The target is a thioesterase from Bacteroidota, possibly one domain of a larger protein, and the binder is a nanobody.

Target sequence: MKKTPTQIRVRYAETDQMGVVYHGNYAQYLEQGRTEWLRNMGFSYKWMEDNGIHLPVIKLSINYKAPAKYDDELTVFTSLRKIPTYRIEFCYEIYNQNNELLVTADTTLVFINSDTNKLMKAPKYLLDKLVE

Starting nanobody, numbered sequentially rather than by an antibody scheme: QVQLQQSGGGLVQAGGSLRLSCAASGRTDSILFIGWFRQAPGKEREFVGGILWFFGATTYADSVRGRFTISRDDAKATVYLQMNSLKPEDTAVYYCATNEDVPDEFTAEDFDIWGQGTQVTVSS

A model of the two together, with the target as the first chain:
């Protein structure tokens, strides 16, 4: 599936007193990568909210290989694991400026109609973009 | 491990209503999705509907949409299947089932843990 790179500069506030990124802050890097991937497909989170689509994370897995440090330039590569159905699964790889692999991760999200609170399949217009 | 205990069911006339219960116990923090299946004699188990545990979002098979409603009682860790406007074709053993993930296709093969089954009989 198409990989989308996202560039992130590590800020001081994201690091602990040893200068490494606190493990919980990696989730926001994954979210930025996922958001950019969706935007490249024509789906901002804002657009989905305006159209009654809620896309919550139901599962997150992060494998820490090496720490990110203050002022590192990270590249988050975001891709799909497979064609979405009721769930959409993202795979992530995070590299630093030296092309060292720091993190691998996965998220699973589900599509929910915000007005009815019913589980829905991935929107057709998303599926159509994946085959283009 | 998660255990599923079913209750409810029985005999009802066509057009009637029944409510089935599926109580989860054990490692209930691992539940993402509870599905309901049914199996008529000589047939394979078919998906009836399900509920996403934390978010409460539901889905239903076409054959029962508008007649069956799935709900959850968080305090009791229990899922209910409210069956209205019952037809003789709804006669089957009903099962609740779970997995630690949201299924792609809602087939019996996607579910690891099953309740014991509850007979529902709809007379004409």
């Amino acid at each position: 599936m198409k990989k989308t790179p996202t560039q992130i500069r590590v800020r001081y506030a994201e690091t602990d007193q040893m200068g490494v990124v606190y493990h919980g802050n990696y989730a926001q890097y994954l979210e930025q990568g996922r958001t950019e991937w969706l935007r490249n497909m024509g789906f901002s989170y804002k657009w989905m909210e305006d159209n009654g689509i809620h896309l919550p994370v139901i599962k997150l897995s992060i494998n820490y290989k090496a720490p990110a440090k203050y002022d590192d330039e990270l590249t988050v590569f975001t891709s799909l694991r497979k064609i979405p159905t009721y769930r959409i699964e993202f795979c992530y790889e995070i590299y630093n400026q030296n092309n060292e692999l720091l993190v691998t991760a996965d998220t699973t999200l589900v599509f929910i109609n915000s007005d009815t609170n019913k589980l829905m399949k991935a929107p057709k217009y998303l599926l159509d973009k994946l085959v283009e | 491990q998660v255990q599923l205990q079913q209750s409810g069911g029985g005999l009802v006339q066509a057009g009637g209503s029944l409510r089935l219960s599926c109580a989860a116990s054990g490692r209930t923090d691992s539940i993402l999705f509870i599905g309901w299946f049914r199996q008529a004699p000589g047939k394979e188990r078919e998906f009836v509907g399900g509920i996403l545990w934390f978010f409460g979002a539901t889905t239903y098979a076409d054959s029962v949409r508008g007649r069956f409603t799935i709900s959850r009682d968080d305090a009791k860790a229990t899922v209910y299947l409210q069956m209205n406007s019952l037809k003789p074709e709804d006669t089957a053993v009903y099962y609740c089932a779970t997995n630690e993930d949201v299924p792609d296709e809602f087939t019996a093969e996607d579910f690891d843990i099953w309740g014991q089954g509850t007979q529902v009989t709809v007379s004409s």

The site lies on the target's strands and neighboring loops. It offers a hydrophobic patch (Pro56, Ile58, Val110, Ile112, Leu119), basic side chains (Lys59, Lys82, Arg87) and the ring of Tyr86. All structures and outcomes here are computed; none is measured.

## Design 1: Across the three loops

F33Y/F55T/D104T ranks far worse than the starting design. Originally, binder Phe33 rests on target Leu119, binder Phe55 covers target Pro56, Ile58 and Ile112, and binder Asp104 forms salt bridges with target Lys82 and Arg87. The mutant cannot be placed reliably. Losing both a large ring and a negative charge is a plausible cause.

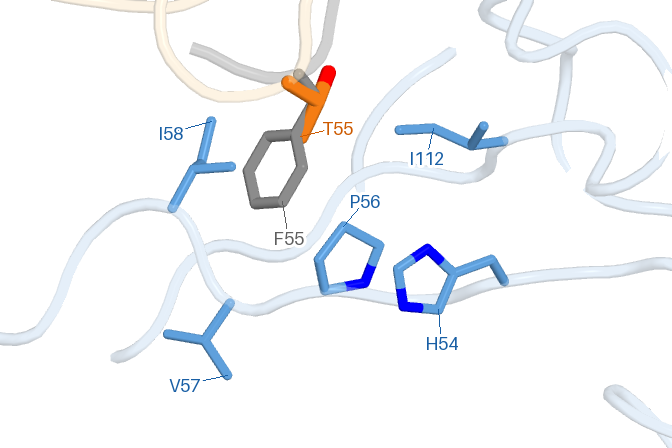
F55T near target Pro56, Ile58 and Ile112, with the old side chain gray, the new one orange and target residues blue. These views use one predicted model apiece and draw its polar contacts as dashes; the text goes by what most predictions agree on, which may be fewer bonds.

## Design 2: The CDR3 aspartates

T58N/D101N/D104L is less likely to bind, by the model. Binder Asn58 preserves threonine's backbone hydrogen bond to target Leu119. In CDR3, Asn101 merely leans on target Arg87, where Asp101 pairs with both Lys59 and Arg87. Binder Leu104 lies against target Lys82 and Arg87 but cannot balance their charge, which may explain the decline.

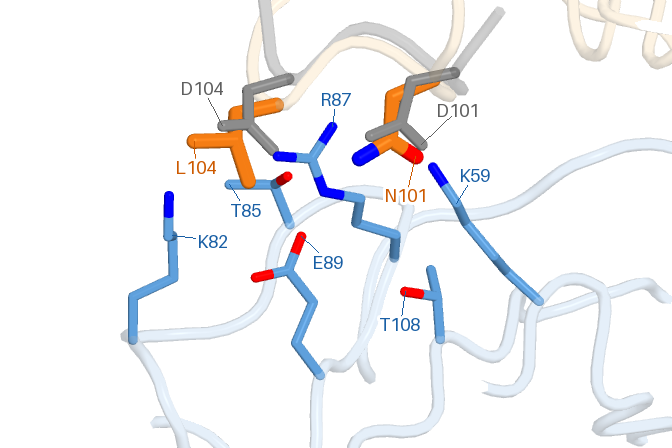
D104L and D101N near target Lys59, Lys82 and Arg87.

## Design 3: Conservative exchanges

F55Y/V102I/D104E ranks about level with the working design, still the starting sequence. Binder Tyr55 keeps the ring contacts and adds a hydrogen bond to the backbone of target Val57. Binder Ile102 retains valine's contact with target Ile58 but loses Val110, while Glu104 keeps only the salt bridge to target Lys82. Gains and losses may cancel, and nothing is carried forward.

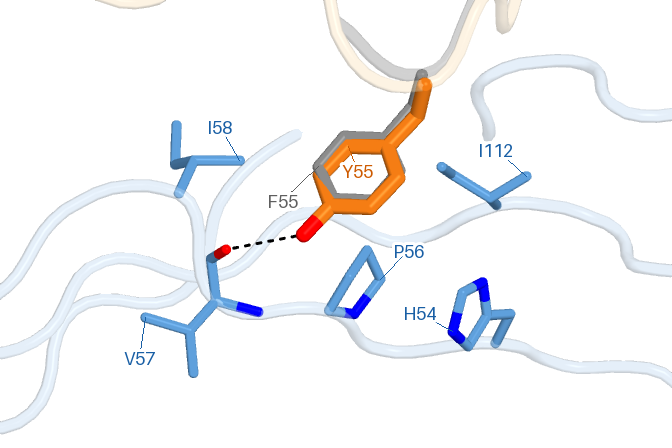
F55Y near target Pro56, Val57, Ile58 and Ile112.

## Design 4: Valine and asparagine in CDR3

D101V/D104N is computed to be unfavorable. Binder Val101 only grazes target Arg87, and Asn104 hydrogen-bonds to target Thr85 and Arg87. The salt bridges of both aspartates are gone, suggesting that a neutral amide of similar shape does not make up for the missing charge.

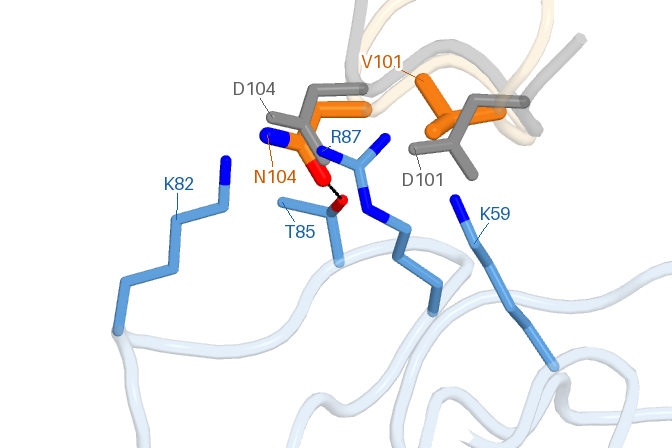
D104N and D101V near target Lys59, Lys82, Thr85 and Arg87.

## Design 5: Positions 58 and 104

T58I/D104G ranks worse, and the model finds no dependable arrangement for the complex. Binder Thr58 bonds to target Leu119 through backbone atoms, which isoleucine also has. Glycine removes the binder's carboxylate beside target Lys82 and Arg87, making it the likelier, though unproven, cause.

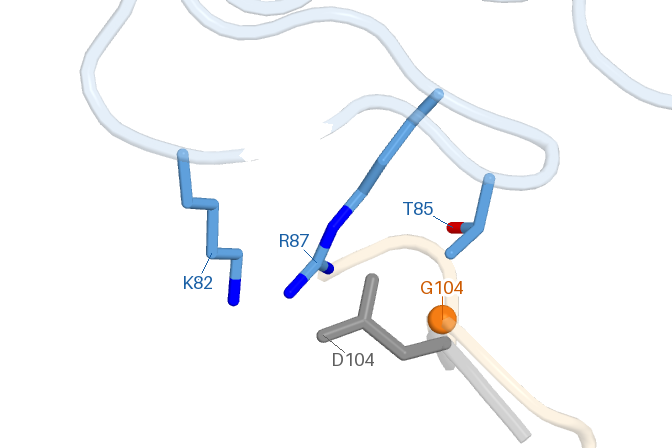
D104G near target Lys82, Thr85 and Arg87.

## Design 6: Moving aromatic bulk

By the model, L52F/F106A is much less likely to bind. In the working design, binder Leu52 brushes target Val110 and Ile112, and binder Phe106 sits against target Tyr86. The mutant's position is uncertain. A ring at 52 might crowd the interface, and alanine at 106 gives up an aromatic partner for the tyrosine.

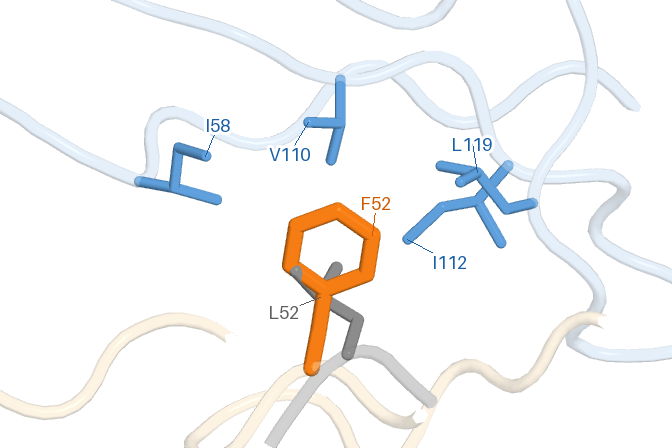
L52F near target Ile58, Val110, Ile112 and Leu119.

## Design 7: CDR2 and position 101

A57L/T59V/D101E is computed to be strongly unfavorable. Binder Ala57 ordinarily nestles among target Ile112, Asn117 and Leu119, with binder Thr59 also against Leu119. No trustworthy complex emerges for the mutant. Leucine may be too large for alanine's niche, though valine or the longer acid at 101 could also contribute.

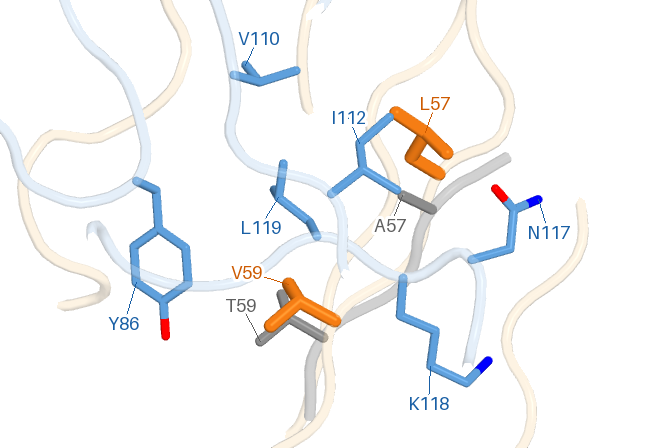
A57L and T59V near target Ile112, Asn117 and Leu119.

## Design 8: Two asparagines

T58N/D101N leaves the ranking essentially unchanged and is not adopted. Binder Asn58 keeps the backbone bond to target Leu119 and adds a hydrogen bond to Lys118. Binder Asn101 loses its salt bridges and scarcely reaches target Arg87, so that charge appears dispensable in this pairing. Design 2 differs only by D104L, which points to that mutation as the source of its decline.

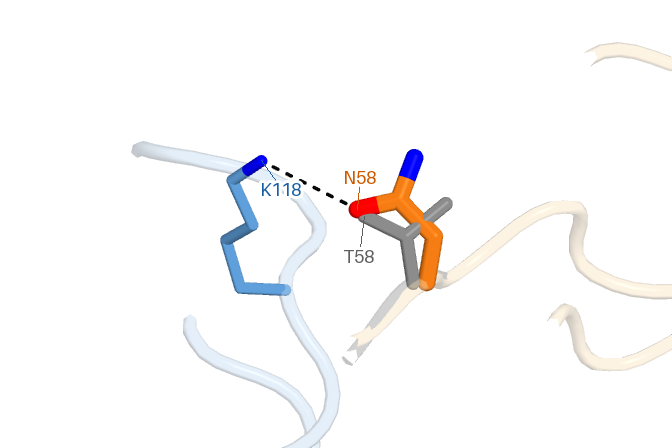
T58N beside target Lys118.

## Design 9: Larger side chains in CDR2

G56L/A57L/T59M ranks worse, with no well-defined placement on the target. Before mutation, binder Gly56 skims target Asn117, while Ala57 and Thr59 lie against target Leu119. This stretch runs close to the target's backbone and probably has little spare room. Both designs containing A57L fare poorly, although neither tests it alone.

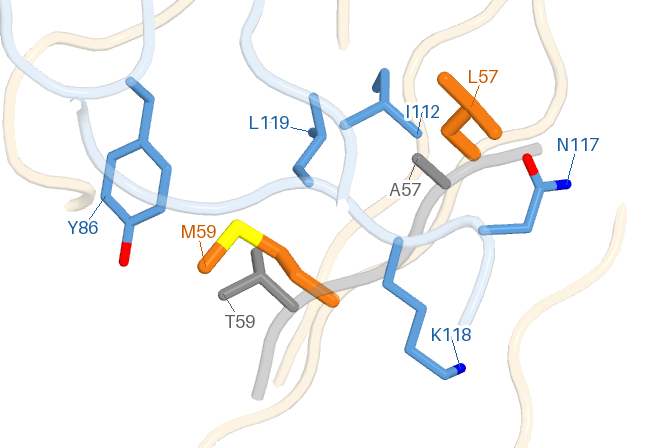
A57L and T59M near target Ile112, Asn117 and Leu119.

## Design 10: One mutation in each loop

L32I/L52V/E100D is more likely to bind, by the model, and becomes the working design. Binder Ile32 settles against target Lys59, and Asp100 gains a backbone-mediated hydrogen bond to that lysine; the old side chains only brush it. Binder Val52 trades leucine's faint contacts with target Val110 and Ile112 for a firmer one with Leu119.

Elsewhere, binder Ala57 loses touch with target Leu119, Asp101 rests more closely on target Arg87, and Asp104 no longer sits close to the like charge of target Glu89. These small adjustments seem to improve the fit, but the credit cannot be divided.

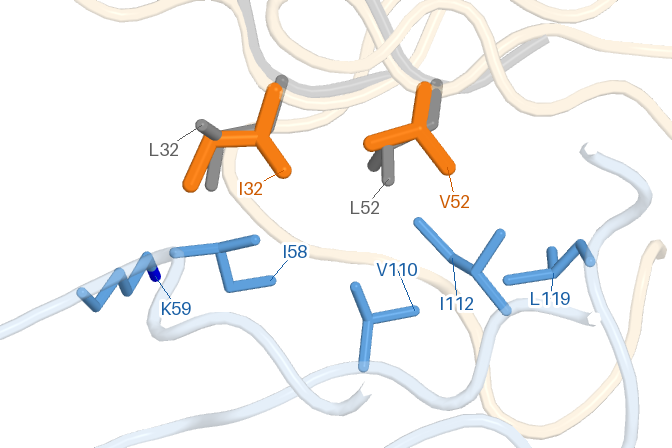
L52V and L32I near target Ile58, Lys59, Val110 and Leu119.

## Design 11: Hydroxyls at the hydrophobic patch

F33T/V52T/F55Y ranks below the new working design. Binder Thr33 loses phenylalanine's now faint contact with target Leu119, while Thr52 keeps valine's. Binder Tyr55 hydrogen-bonds to target Val57 and Asn117, and binder Glu105 gains a salt bridge to target Lys121. The contacts do not explain the decline; a polar group against Leu119, or lost support from Phe33, might.

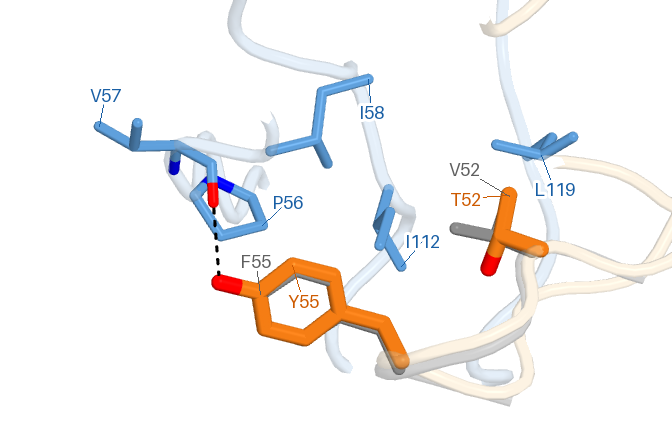
F55Y and V52T near target Val57, Ile112 and Leu119.

## Design 12: Positions 56 and 104

G56S/D104L is computed to be unfavorable. Binder Ser56 retains the backbone hydrogen bond that glycine now makes to target Asn117. Binder Leu104 touches target Thr85 and Arg87 but forfeits the salt bridges and the hydrogen bond to Thr85. As in design 2, nonpolar contact seems a poor substitute for charge here.

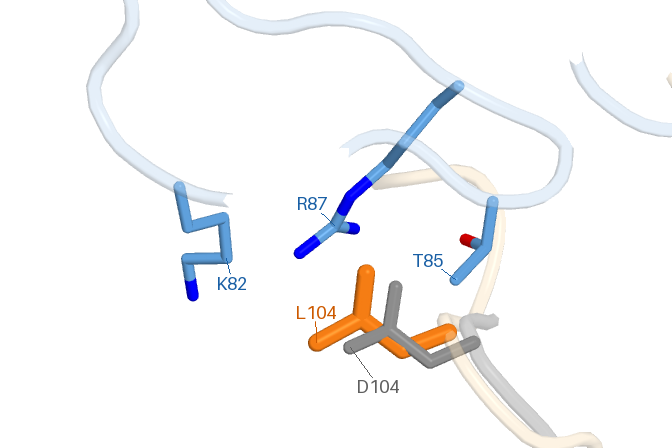
D104L near target Lys82, Thr85 and Arg87.

## Design 13: Tryptophan in CDR3

V52I/T59S/D104W is less likely to bind, by the model. Binder Ile52 and Ser59 both stay against target Leu119, and Ile52 also reaches Val110. Binder Trp104 spreads over target Lys82, Arg87 and Glu89 without salt bridges. Binder Asp100 loses its bond to target Lys59, and Asp101 its close fit to Arg87, suggesting that the bulky ring disturbs the loop.

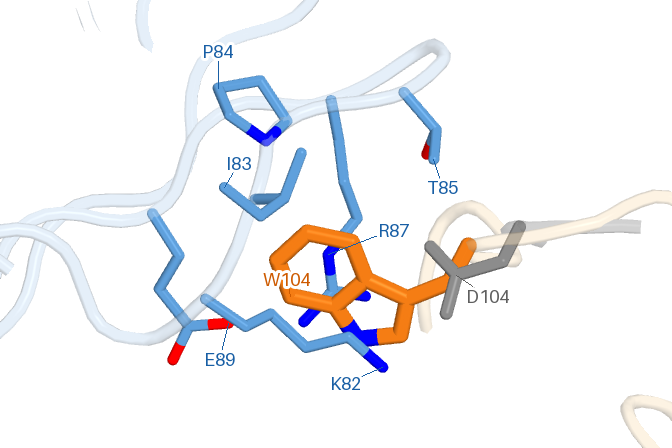
D104W near target Lys82, Thr85, Arg87 and Glu89.

## Design 14: Rings at 32 and 102

I32F/V102Y/D104E ranks far worse. Binder Phe32 leaves target Lys59 and only grazes Ile58. Binder Tyr102 keeps target Ile58 and Val110 but exchanges Leu119 for side-chain contact with Arg87, and Glu104 forms its salt bridge with target Lys82 alone. Binder Asp100 and Asp101 loosen as in design 13. Since D104E is tolerated in design 3, the new rings are the stronger suspects.

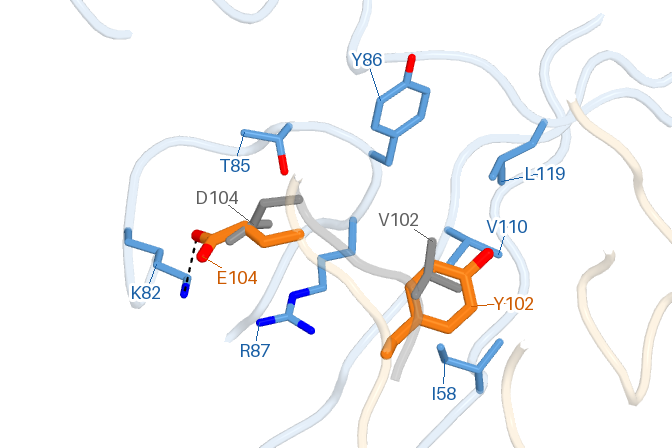
D104E and V102Y near target Ile58, Lys82, Arg87 and Val110.

## Design 15: Positions 55 and 112

F55Y/D112G is computed to be favorable and becomes the working design. Binder Tyr55 preserves the contacts with target Pro56, Ile58 and Ile112, and now also lies against Val57 and hydrogen-bonds to its backbone. Binder position 112 makes no lasting target contact as either residue. The hydroxyl is an attractive explanation, but F55Y brings no net gain in designs 3 and 11, and glycine could act indirectly on CDR3.

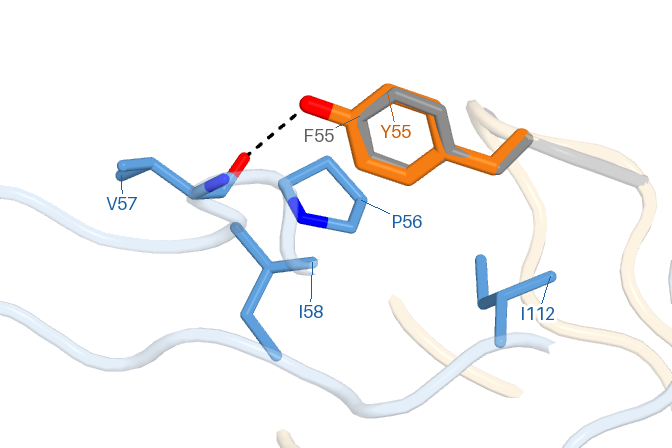
F55Y near target Pro56, Val57, Ile58 and Ile112.

## The resulting nanobody

The best design overall carries L32I/L52V/F55Y/E100D/D112G. It ranks far better than the start, and its predicted interface is moderately confident.

Final sequence: QVQLQQSGGGLVQAGGSLRLSCAASGRTDSIIFIGWFRQAPGKEREFVGGIVWFYGATTYADSVRGRFTISRDDAKATVYLQMNSLKPEDTAVYYCATNDDVPDEFTAEDFGIWGQGTQVTVSS

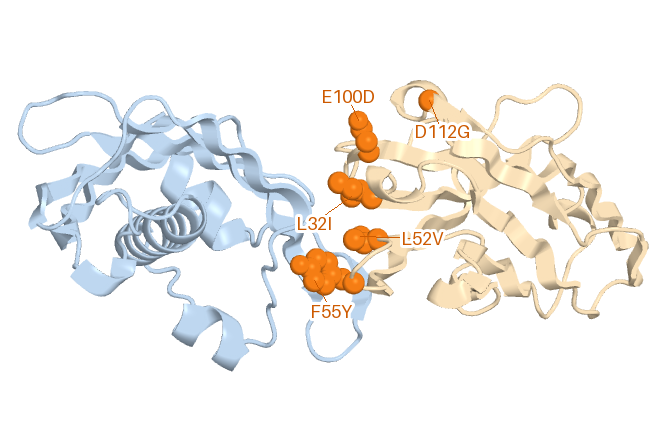
The final complex, with the target pale blue, the binder pale orange and side chains that differ from the start as orange spheres.

## What the target asks of a binder

Over the target's hydrophobic patch, the predictions favor an aromatic ring at binder position 55, with tyrosine able to reach the backbone of target Val57, and compact nonpolar side chains at 52 and 102. They favor small residues at binder 56 and 57, where CDR2 approaches the target strand and binder Thr58 bonds to the backbone of target Asn117 and Leu119. Binder Thr59 adds contact with Leu119.

On the basic side, the clearest predicted preference is for an acid at binder 104, ideally aspartate, which pairs with both target Lys82 and Arg87. Binder Asp101 also forms salt bridges but appears more replaceable. Binder Ile32 and Asp100 engage target Lys59, and binder Phe106 covers target Tyr86.

The predictions disfavor neutral residues at binder 104, and designs that remove the rings at 33, 55 or 106, add rings at 32, 52 or 102, or put leucine at 57. Most of these cautions rest on combined mutations, so they are inferences rather than rules for single positions.